Client: The target is CheW, a chemotaxis protein from Thermotogota, and the binder is a nanobody.

Target: MKMELKVVTFKLGNQVFGVDIMKVESIVEVEKIVPVPETAEYIEGVMNLRGKIIPVVNLRKKFKMPDMEDKKRAKIIVSMVKNTLIGFLVDDVSEVLTLTESDIEQPPQNLAGKGKNYILGLAKVRDDIVIILNIEEVLTSEELVEISNINV

Starting nanobody: QVQLQESGGGLVQAGGSLRLSCAASGTGFYILESGWYRQAPGKEREFVAAITLYGSTKYADSVKGRFTISRDNAKNTVYLQMNSLKPEDTAVYYCAVVVFDVDDLQRKSYWGQGTQVTVSS

Co-folded model of the target and the binder:
């Protein structure tokens, strides 16, 4: 049997990532994000998503990358993470790709790093490497509790 | 954008079998999950079976071992093989899909119009 995975691709800087389409509720434009005092640096704030207030995680900051200079193409990937809707701010969203088992390799243990269980694999797409993320694991259980207290 | 066409219902004797089909047509979507629900007269609509994009299946307890959900991705068609049918299985069976809509960039649900299954004693 041949495993297929459909991913939505997005960028943080020069790096291309993929997230399983089954984990994506929606992809929305960046609208007004209201900062929340005394939250972790990677929390951009909260945003109104069709009447519901959701927290927005800045993935560049979460991954210790410099923040974006220009948000013209920025998008928010909305995902349900353990019963909490969370928006993930990214540089751009590009396409949906269908990947097969032969396209996906396990990450090298040293590349994934200790405690980076959110990297599922690396996919070779044309001349690029796409880092496949488990978006549900990007935030630790403690971080999720803190984010849930900002909103519900 | 998504249109669902159900077929395969009808009248069958207890112990018999039927195979329901639901073909999805249209453009601009990826099917994330397909399933079947049913509603008997005077009762609420209830879950029967579902299959995800990656082939994982779920069944209501009342149909486990008797019903099998499957799909043909090339035809965008989901099937429900119903074996060992009982009078209690009599209902209108509805196909339902959850898609990711590429124009609206969000999930949407669609329902078929239903197909009658009648199991006689």
């Amino acid at each position: 049997m041949k495993m297929e995975l459909k991913v939505v691709t997005f960028k943080l800087g020069n790096q291309v990532f993929g997230v399983d389409i089954m984990k994506v509720e929606s992809i929305v434009e960046v609208e007004k994000i209201v900062p929340v005092p005394e939250t972790a640096e990677y929390i951009e704030g909260v945003m109104n998503l069709r009447g519901k207030i959701i927290p927005v995680v800045n993935l560049r900051k979460k991954f210790k990358m410099p923040d974006m200079e220009d948000k013209k193409r920025a998008k928010i990937i909305v995902s349900m993470v353990k019963n909490t809707l969370i928006g993930f701010l990214v540089d751009d969203v590009s396409e949906v790709l269908t990947l097969t088992e032969s396209d996906i390799e396990q990450p090298p243990q040293n590349l994934a790093g200790k405690g980076k269980n959110y990297i599922l694999g690396l996919a070779k797409v044309r001349d690029d490497i796409v880092i496949i993320l488990n978006i549900e694991e990007v935030l630790t259980s403690e971080e999720l509790v803190e984010i849930s207290n900002i909103n519900v | 954008q998504v249109q669902l066409q159900e077929s395969g219902g009808g009248l069958v004797q207890a112990g018999g079998s039927l195979r329901l089909s639901c073909a999805a047509s249209g453009t601009g979507f990826y099917i994330l999950e397909s399933g079947w629900y049913r509603q008997a007269p005077g009762k609420e609509r209830e879950f029967v079976a579902a299959i995800t994009l990656y082939g994982s299946t779920k069944y209501a307890d009342s149909v486990k071992g008797r019903f099998t959900i499957s799909r043909d991705n090339a035809k965008n068609t989901v099937y429900l093989q119903m074996n060992s049918l009982k009078p209690e299985d009599t209902a209108v069976y509805y196909c339902a899909v959850v898609v990711f809509d590429v124009d609206d960039l969000q999930r949407k649900s669609y329902w078929g119009q239903g197909t009658q299954v009648t199991v006689s004693s």

Where is the site?

Consultant: It covers CheW's Glu4 to Lys6, Asp20 to Ile27, and Val96, mostly strands and a short helix. All structures and outcomes here are computed, not measured. Numbering is sequential along each chain, and mutations are always the nanobody's.

Client: In CDR2, Leu53 rests against CheW's Lys6 and Met22; in CDR3, Leu105 touches its Ile27, their backbones hydrogen-bonded. Is Leu53→Phe + Leu105→Gln stronger, weaker or unchanged?

Consultant: Predicted weaker, so the start remains the working design. Gln105 keeps both contacts. Phe53 trades CheW's Met22 for Glu4, while the nanobody's Thr52 picks up Met22. Leucine may fit that methionine better, but either mutation could be responsible.

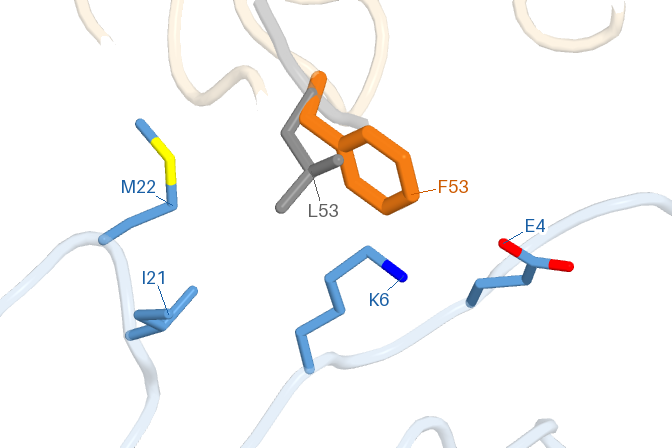
Leu53→Phe, with the old side chain gray, the new orange, and CheW's Glu4, Lys6, Ile21 and Met22 blue. Dashes in these pictures mark polar contacts in a single prediction; only those that persist from model to model count as bonds in the text.

Client: Tyr54 touches CheW's Glu4, Leu5, Asp20 and Met22, hydrogen-bonding to Asp20 and the Lys6 backbone. Phe100 covers CheW's Ile21, Val24 and Ile27. After Tyr54→Leu + Phe100→Leu, how well does it bind?

Consultant: Far less well, in the prediction. The nanobody shifts, putting Leu54 against CheW's Ser102, Asp103 and Glu105, and Leu100 against its Ile131. Leucine lacks tyrosine's hydroxyl and either ring's broad face, which probably help hold the original placement.

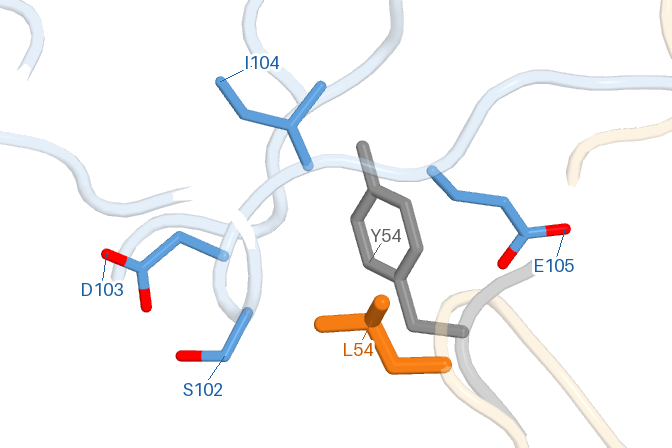
Tyr54→Leu near CheW's Ser102 to Glu105, with the earlier nanobody overlaid on the variant's pose.

Client: CDR1's Leu32 lies against CheW's Ile21 and Met22, sharing the latter with Leu53. Is Leu32→Phe + Leu53→Met favorable?

Consultant: No, it is predicted to be highly unfavorable. No reliable arrangement emerges, so new contacts are unknown. Both replacements are hydrophobic, suggesting that shape matters too.

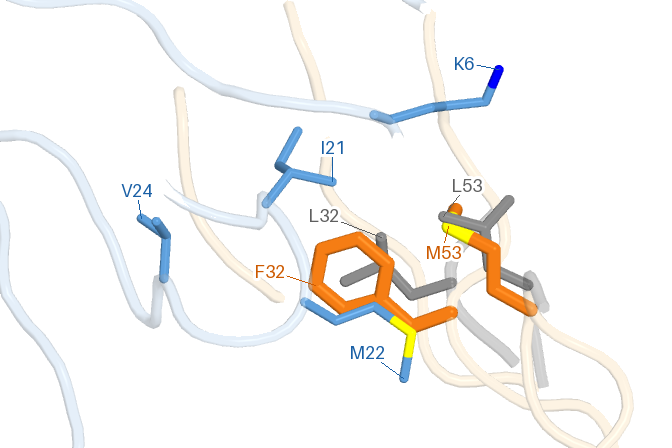
Leu32→Phe + Leu53→Met beside CheW's Lys6, Ile21, Met22 and Val24.

Client: Leu32 and Tyr54 both touch CheW's Met22. Does Leu32→Tyr + Tyr54→Trp damage binding?

Consultant: It does; predicted binding suffers badly, with no convincing placement. Larger rings may crowd the helix, and tryptophan lacks tyrosine's hydroxyl.

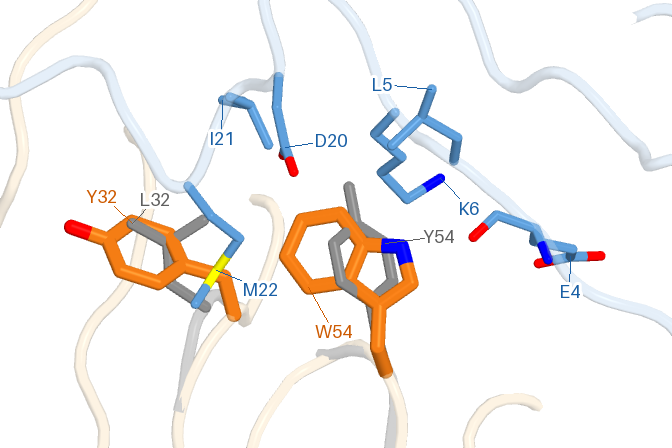
Leu32→Tyr + Tyr54→Trp overlaid on the earlier pose, near CheW's Glu4 to Lys6 and Asp20 to Met22.

Client: In CDR3, Val102 has no steady contact, and Gln106 touches CheW's Ser26. Where does Val102→Leu + Gln106→Arg fall: stronger, weaker or unchanged?

Consultant: Predicted stronger, and it becomes the working design. Leu102 grazes CheW's Val96, Arg106 keeps the Ser26 contact, and the nanobody's Thr52 meets CheW's Met22. Longer side chains may fill out the interface's edge, though neither earns separate credit.

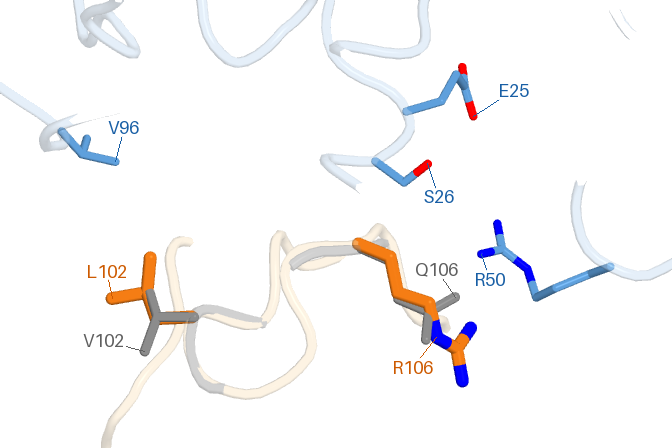
Val102→Leu + Gln106→Arg beside CheW's Glu25, Ser26, Arg50 and Val96.

Client: Neither Ser34 nor Asp101 consistently touches CheW. How is binding after Ser34→Ala + Asp101→Ser?

Consultant: It is expected to be about as good as before. The replacements make no steady contact either, which may be why. The working design stays.

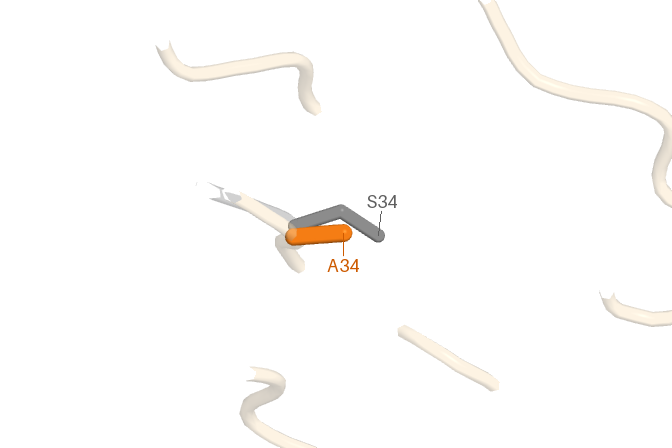
Ser34→Ala, with no CheW residue close enough to draw.

Client: Like Ser34, Lys108 lacks a regular partner on CheW. Is Ser34→Ala + Lys108→Ala a favorable change?

Consultant: No, it is computed to be unfavorable. Neither alanine engages CheW, but Thr52 loses the target's Met22, and Arg106 nears its likewise positive Arg50. These indirect shifts don't establish a cause.

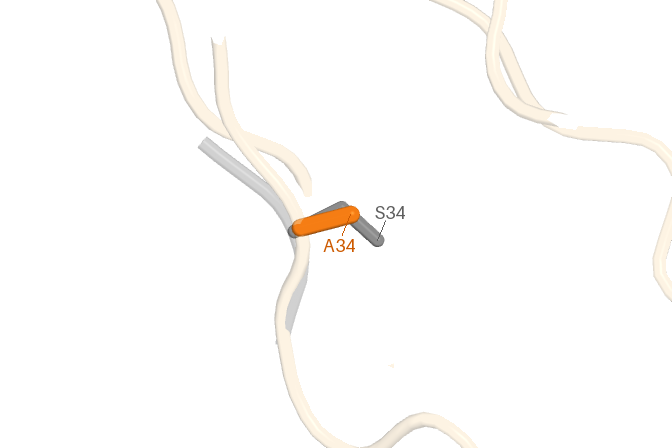
Ser34→Ala, with no CheW residue within drawing range.

Client: CDR3's Asp104 and Ser109 make no lasting target contact. Does Asp104→Ala + Ser109→Gly hurt?

Consultant: It doesn't; modelled binding is stable, though the variant isn't kept. Both positions stay off CheW, so their polar groups seem dispensable.

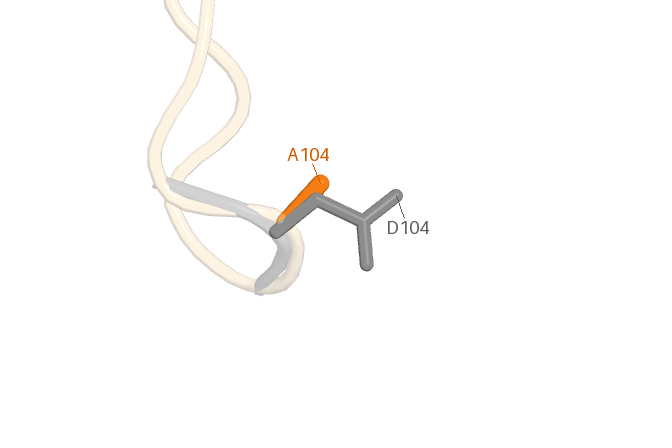
Asp104→Ala, with no target residue near enough to show.

Client: CDR1's Tyr30 leans on CheW's Lys6 and Val96, and Leu102 brushes that same valine. Is Tyr30→His + Leu102→Tyr stronger, weaker or unchanged?

Consultant: Far weaker by prediction, with no dependable docking. Smaller, more polar histidine may cover that patch poorly, or Tyr102 may be too bulky.

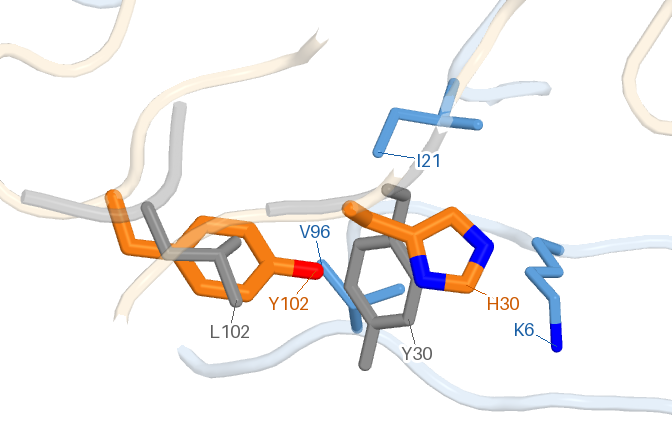
Tyr30→His + Leu102→Tyr beside CheW's Lys6, Ile21 and Val96.

Client: Returning to the noncontacting Asp104 and Ser109, how well does Asp104→Val + Ser109→Gly bind?

Consultant: By prediction, about as well as the working design, which stays. Neither replacement reaches CheW. Arg106 again approaches the target's Arg50, so that proximity alone seems tolerable.

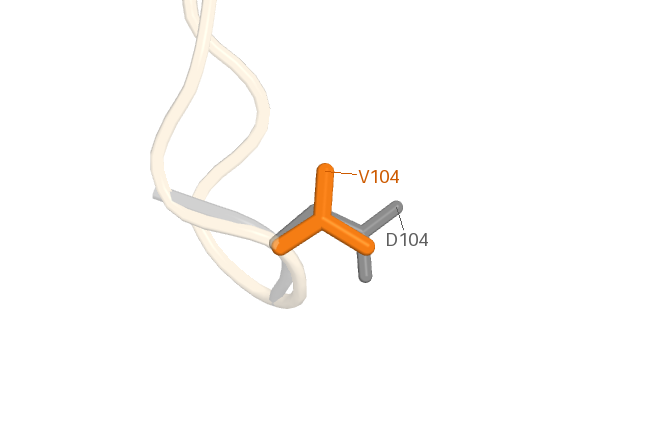
Asp104→Val, with no CheW residue close enough to include.

Client: Leu32 touches CheW's Ile21 and Met22, and Leu53 its Lys6 and Met22. Is Leu32→Ala + Leu53→Asn favorable?

Consultant: No, the prediction is strongly unfavorable and leaves the placement uncertain. Short alanine and polar asparagine probably remove hydrophobic cover from the helix.

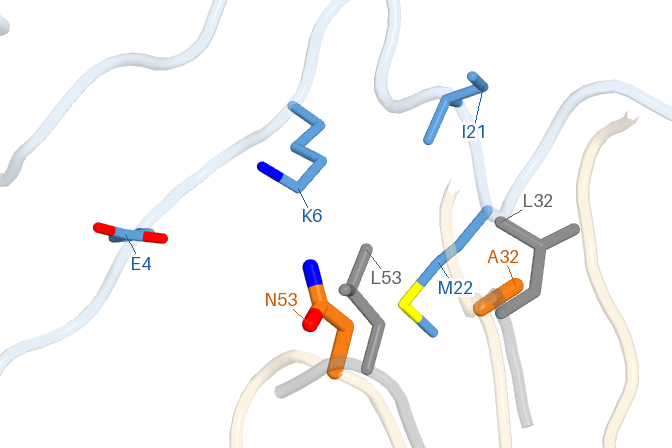
Leu32→Ala + Leu53→Asn beside CheW's Glu4, Lys6, Ile21 and Met22.

Client: CDR3's Asp101 and Lys108 have no steady hold on CheW. Does Asp101→Ser + Lys108→Ala damage binding?

Consultant: It doesn't; predicted binding improves, making this the working design. Neither new residue engages CheW, and Arg106 sits near its Arg50, so contacts don't explain the gain. Paired with Ser34→Ala, neither mutation gives an improvement. Removing both opposite charges together might favor a suitable loop shape.

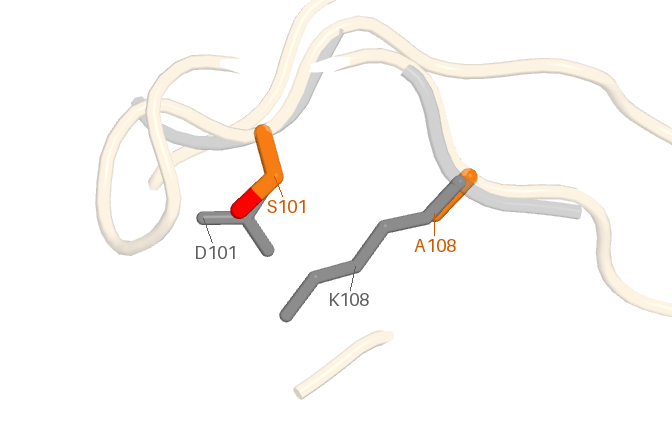
Asp101→Ser + Lys108→Ala, with no CheW residue near enough to draw.

Client: Tyr30 now touches CheW's Lys6, Ile21 and Val96. Arg107 hydrogen-bonds to the target's backbone at Met22, Val24 and Glu25, and lies against Glu25 in a salt bridge. Is Tyr30→Arg + Arg107→Tyr stronger, weaker or unchanged?

Consultant: Predicted far weaker, with no trustworthy pose. Tyrosine cannot supply that salt bridge, and Arg30 would bring positive charge toward CheW's Lys6; either could contribute.

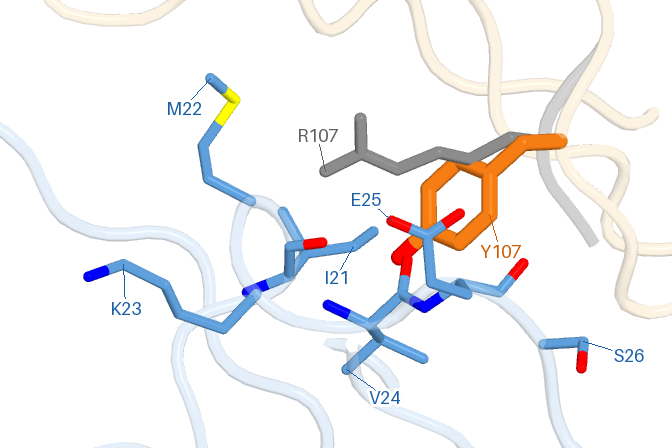
Arg107→Tyr overlaid on the earlier pose, beside CheW's Ile21 to Ser26.

Client: Leu32 covers CheW's Ile21 and Met22, while Arg107 holds its Glu25 and nearby backbone. How is binding after Leu32→His + Arg107→Gly?

Consultant: It is expected to be much poorer, and no clear arrangement emerges. Glycine removes arginine's side-chain interactions and may loosen the loop, while histidine probably suits the hydrophobic patch less well.

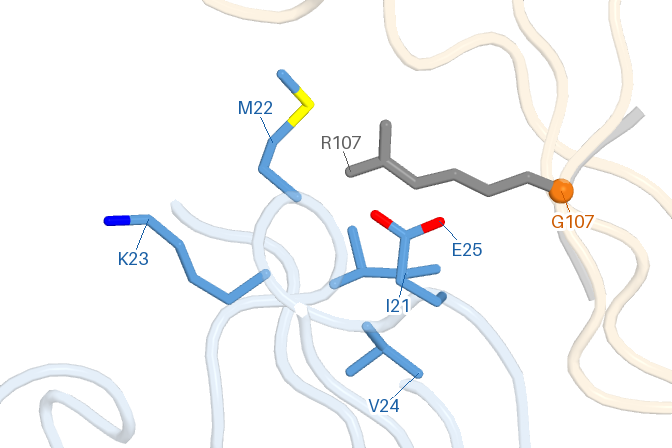
Arg107→Gly superimposed on the earlier pose, beside CheW's Ile21 to Glu25.

Client: With Leu32 on CheW's helix and Tyr54 bonded to its Asp20 and Lys6, is Leu32→Ile + Tyr54→Trp favorable?

Consultant: No, it is modelled as very unfavorable, without a credible placement. Both variants containing Trp54 fare badly, which casts suspicion on tryptophan, but both also replace Leu32.

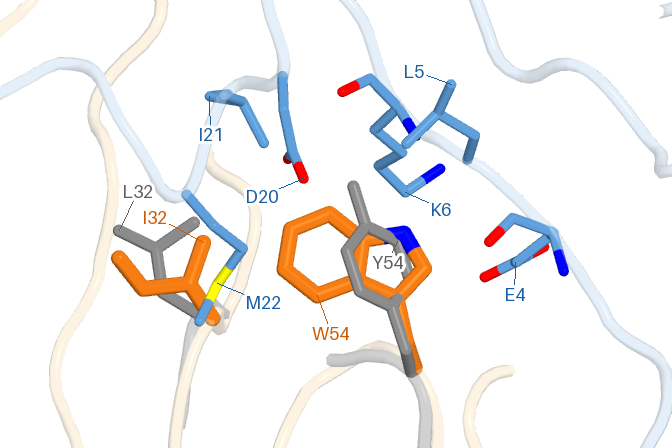
Leu32→Ile + Tyr54→Trp overlaid on the earlier pose, near CheW's Glu4 to Lys6 and Asp20 to Met22.

Client: Tyr54 has those same bonds, and Leu105 pairs backbones with CheW's Ile27. Does Tyr54→Thr + Leu105→Thr harm binding?

Consultant: It does; predicted binding falls sharply, and the pose is unresolved. Threonine could keep the backbone bond at 105 but cannot match tyrosine's reach, making position 54 the likelier cause.

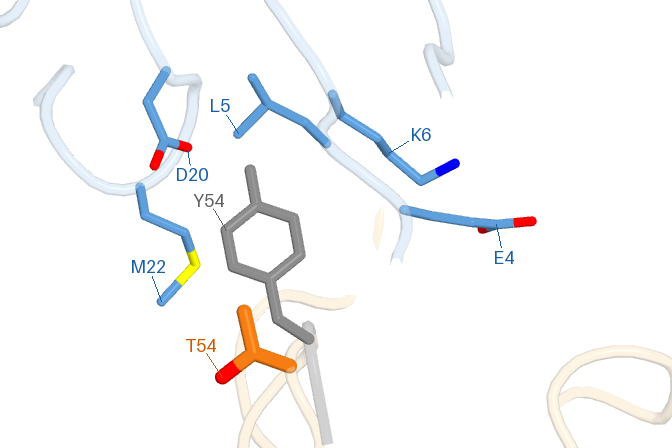
Tyr54→Thr beside CheW's Glu4, Leu5, Lys6, Asp20 and Met22.

Client: Which design is best overall?

Consultant: The one carrying Asp101→Ser + Val102→Leu + Gln106→Arg + Lys108→Ala. It is predicted to bind far better than the start, with moderate confidence in its interface.

Final nanobody: QVQLQESGGGLVQAGGSLRLSCAASGTGFYILESGWYRQAPGKEREFVAAITLYGSTKYADSVKGRFTISRDNAKNTVYLQMNSLKPEDTAVYYCAVVVFSLDDLRRASYWGQGTQVTVSS

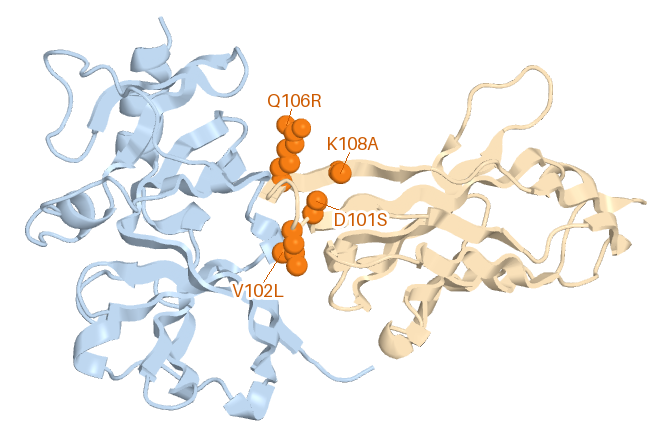
The final complex, with CheW pale blue, the nanobody pale orange, and side chains that differ from the start as orange spheres.

Client: What does CheW want from a binder?

Consultant: The predictions favor closely fitted hydrophobic cover around CheW's Ile21 and Met22, supplied by leucines at 32 and 53 and the rings of Tyr30 and Phe100. They also favor two polar anchors: Tyr54, bonding to CheW's Asp20 and Lys6 backbone, and Arg107, engaging its Glu25 and neighboring backbone. Position 105 adds a backbone bond to CheW's Ile27.

Avoid enlarging, shrinking or adding polarity to that core: every variant altering it is predicted to bind less well, although paired mutations obscure individual contributions. The computed gains come from the surrounding CDR3 positions, with longer leucine and arginine together at 102 and 106, and small, uncharged residues together at 101 and 108.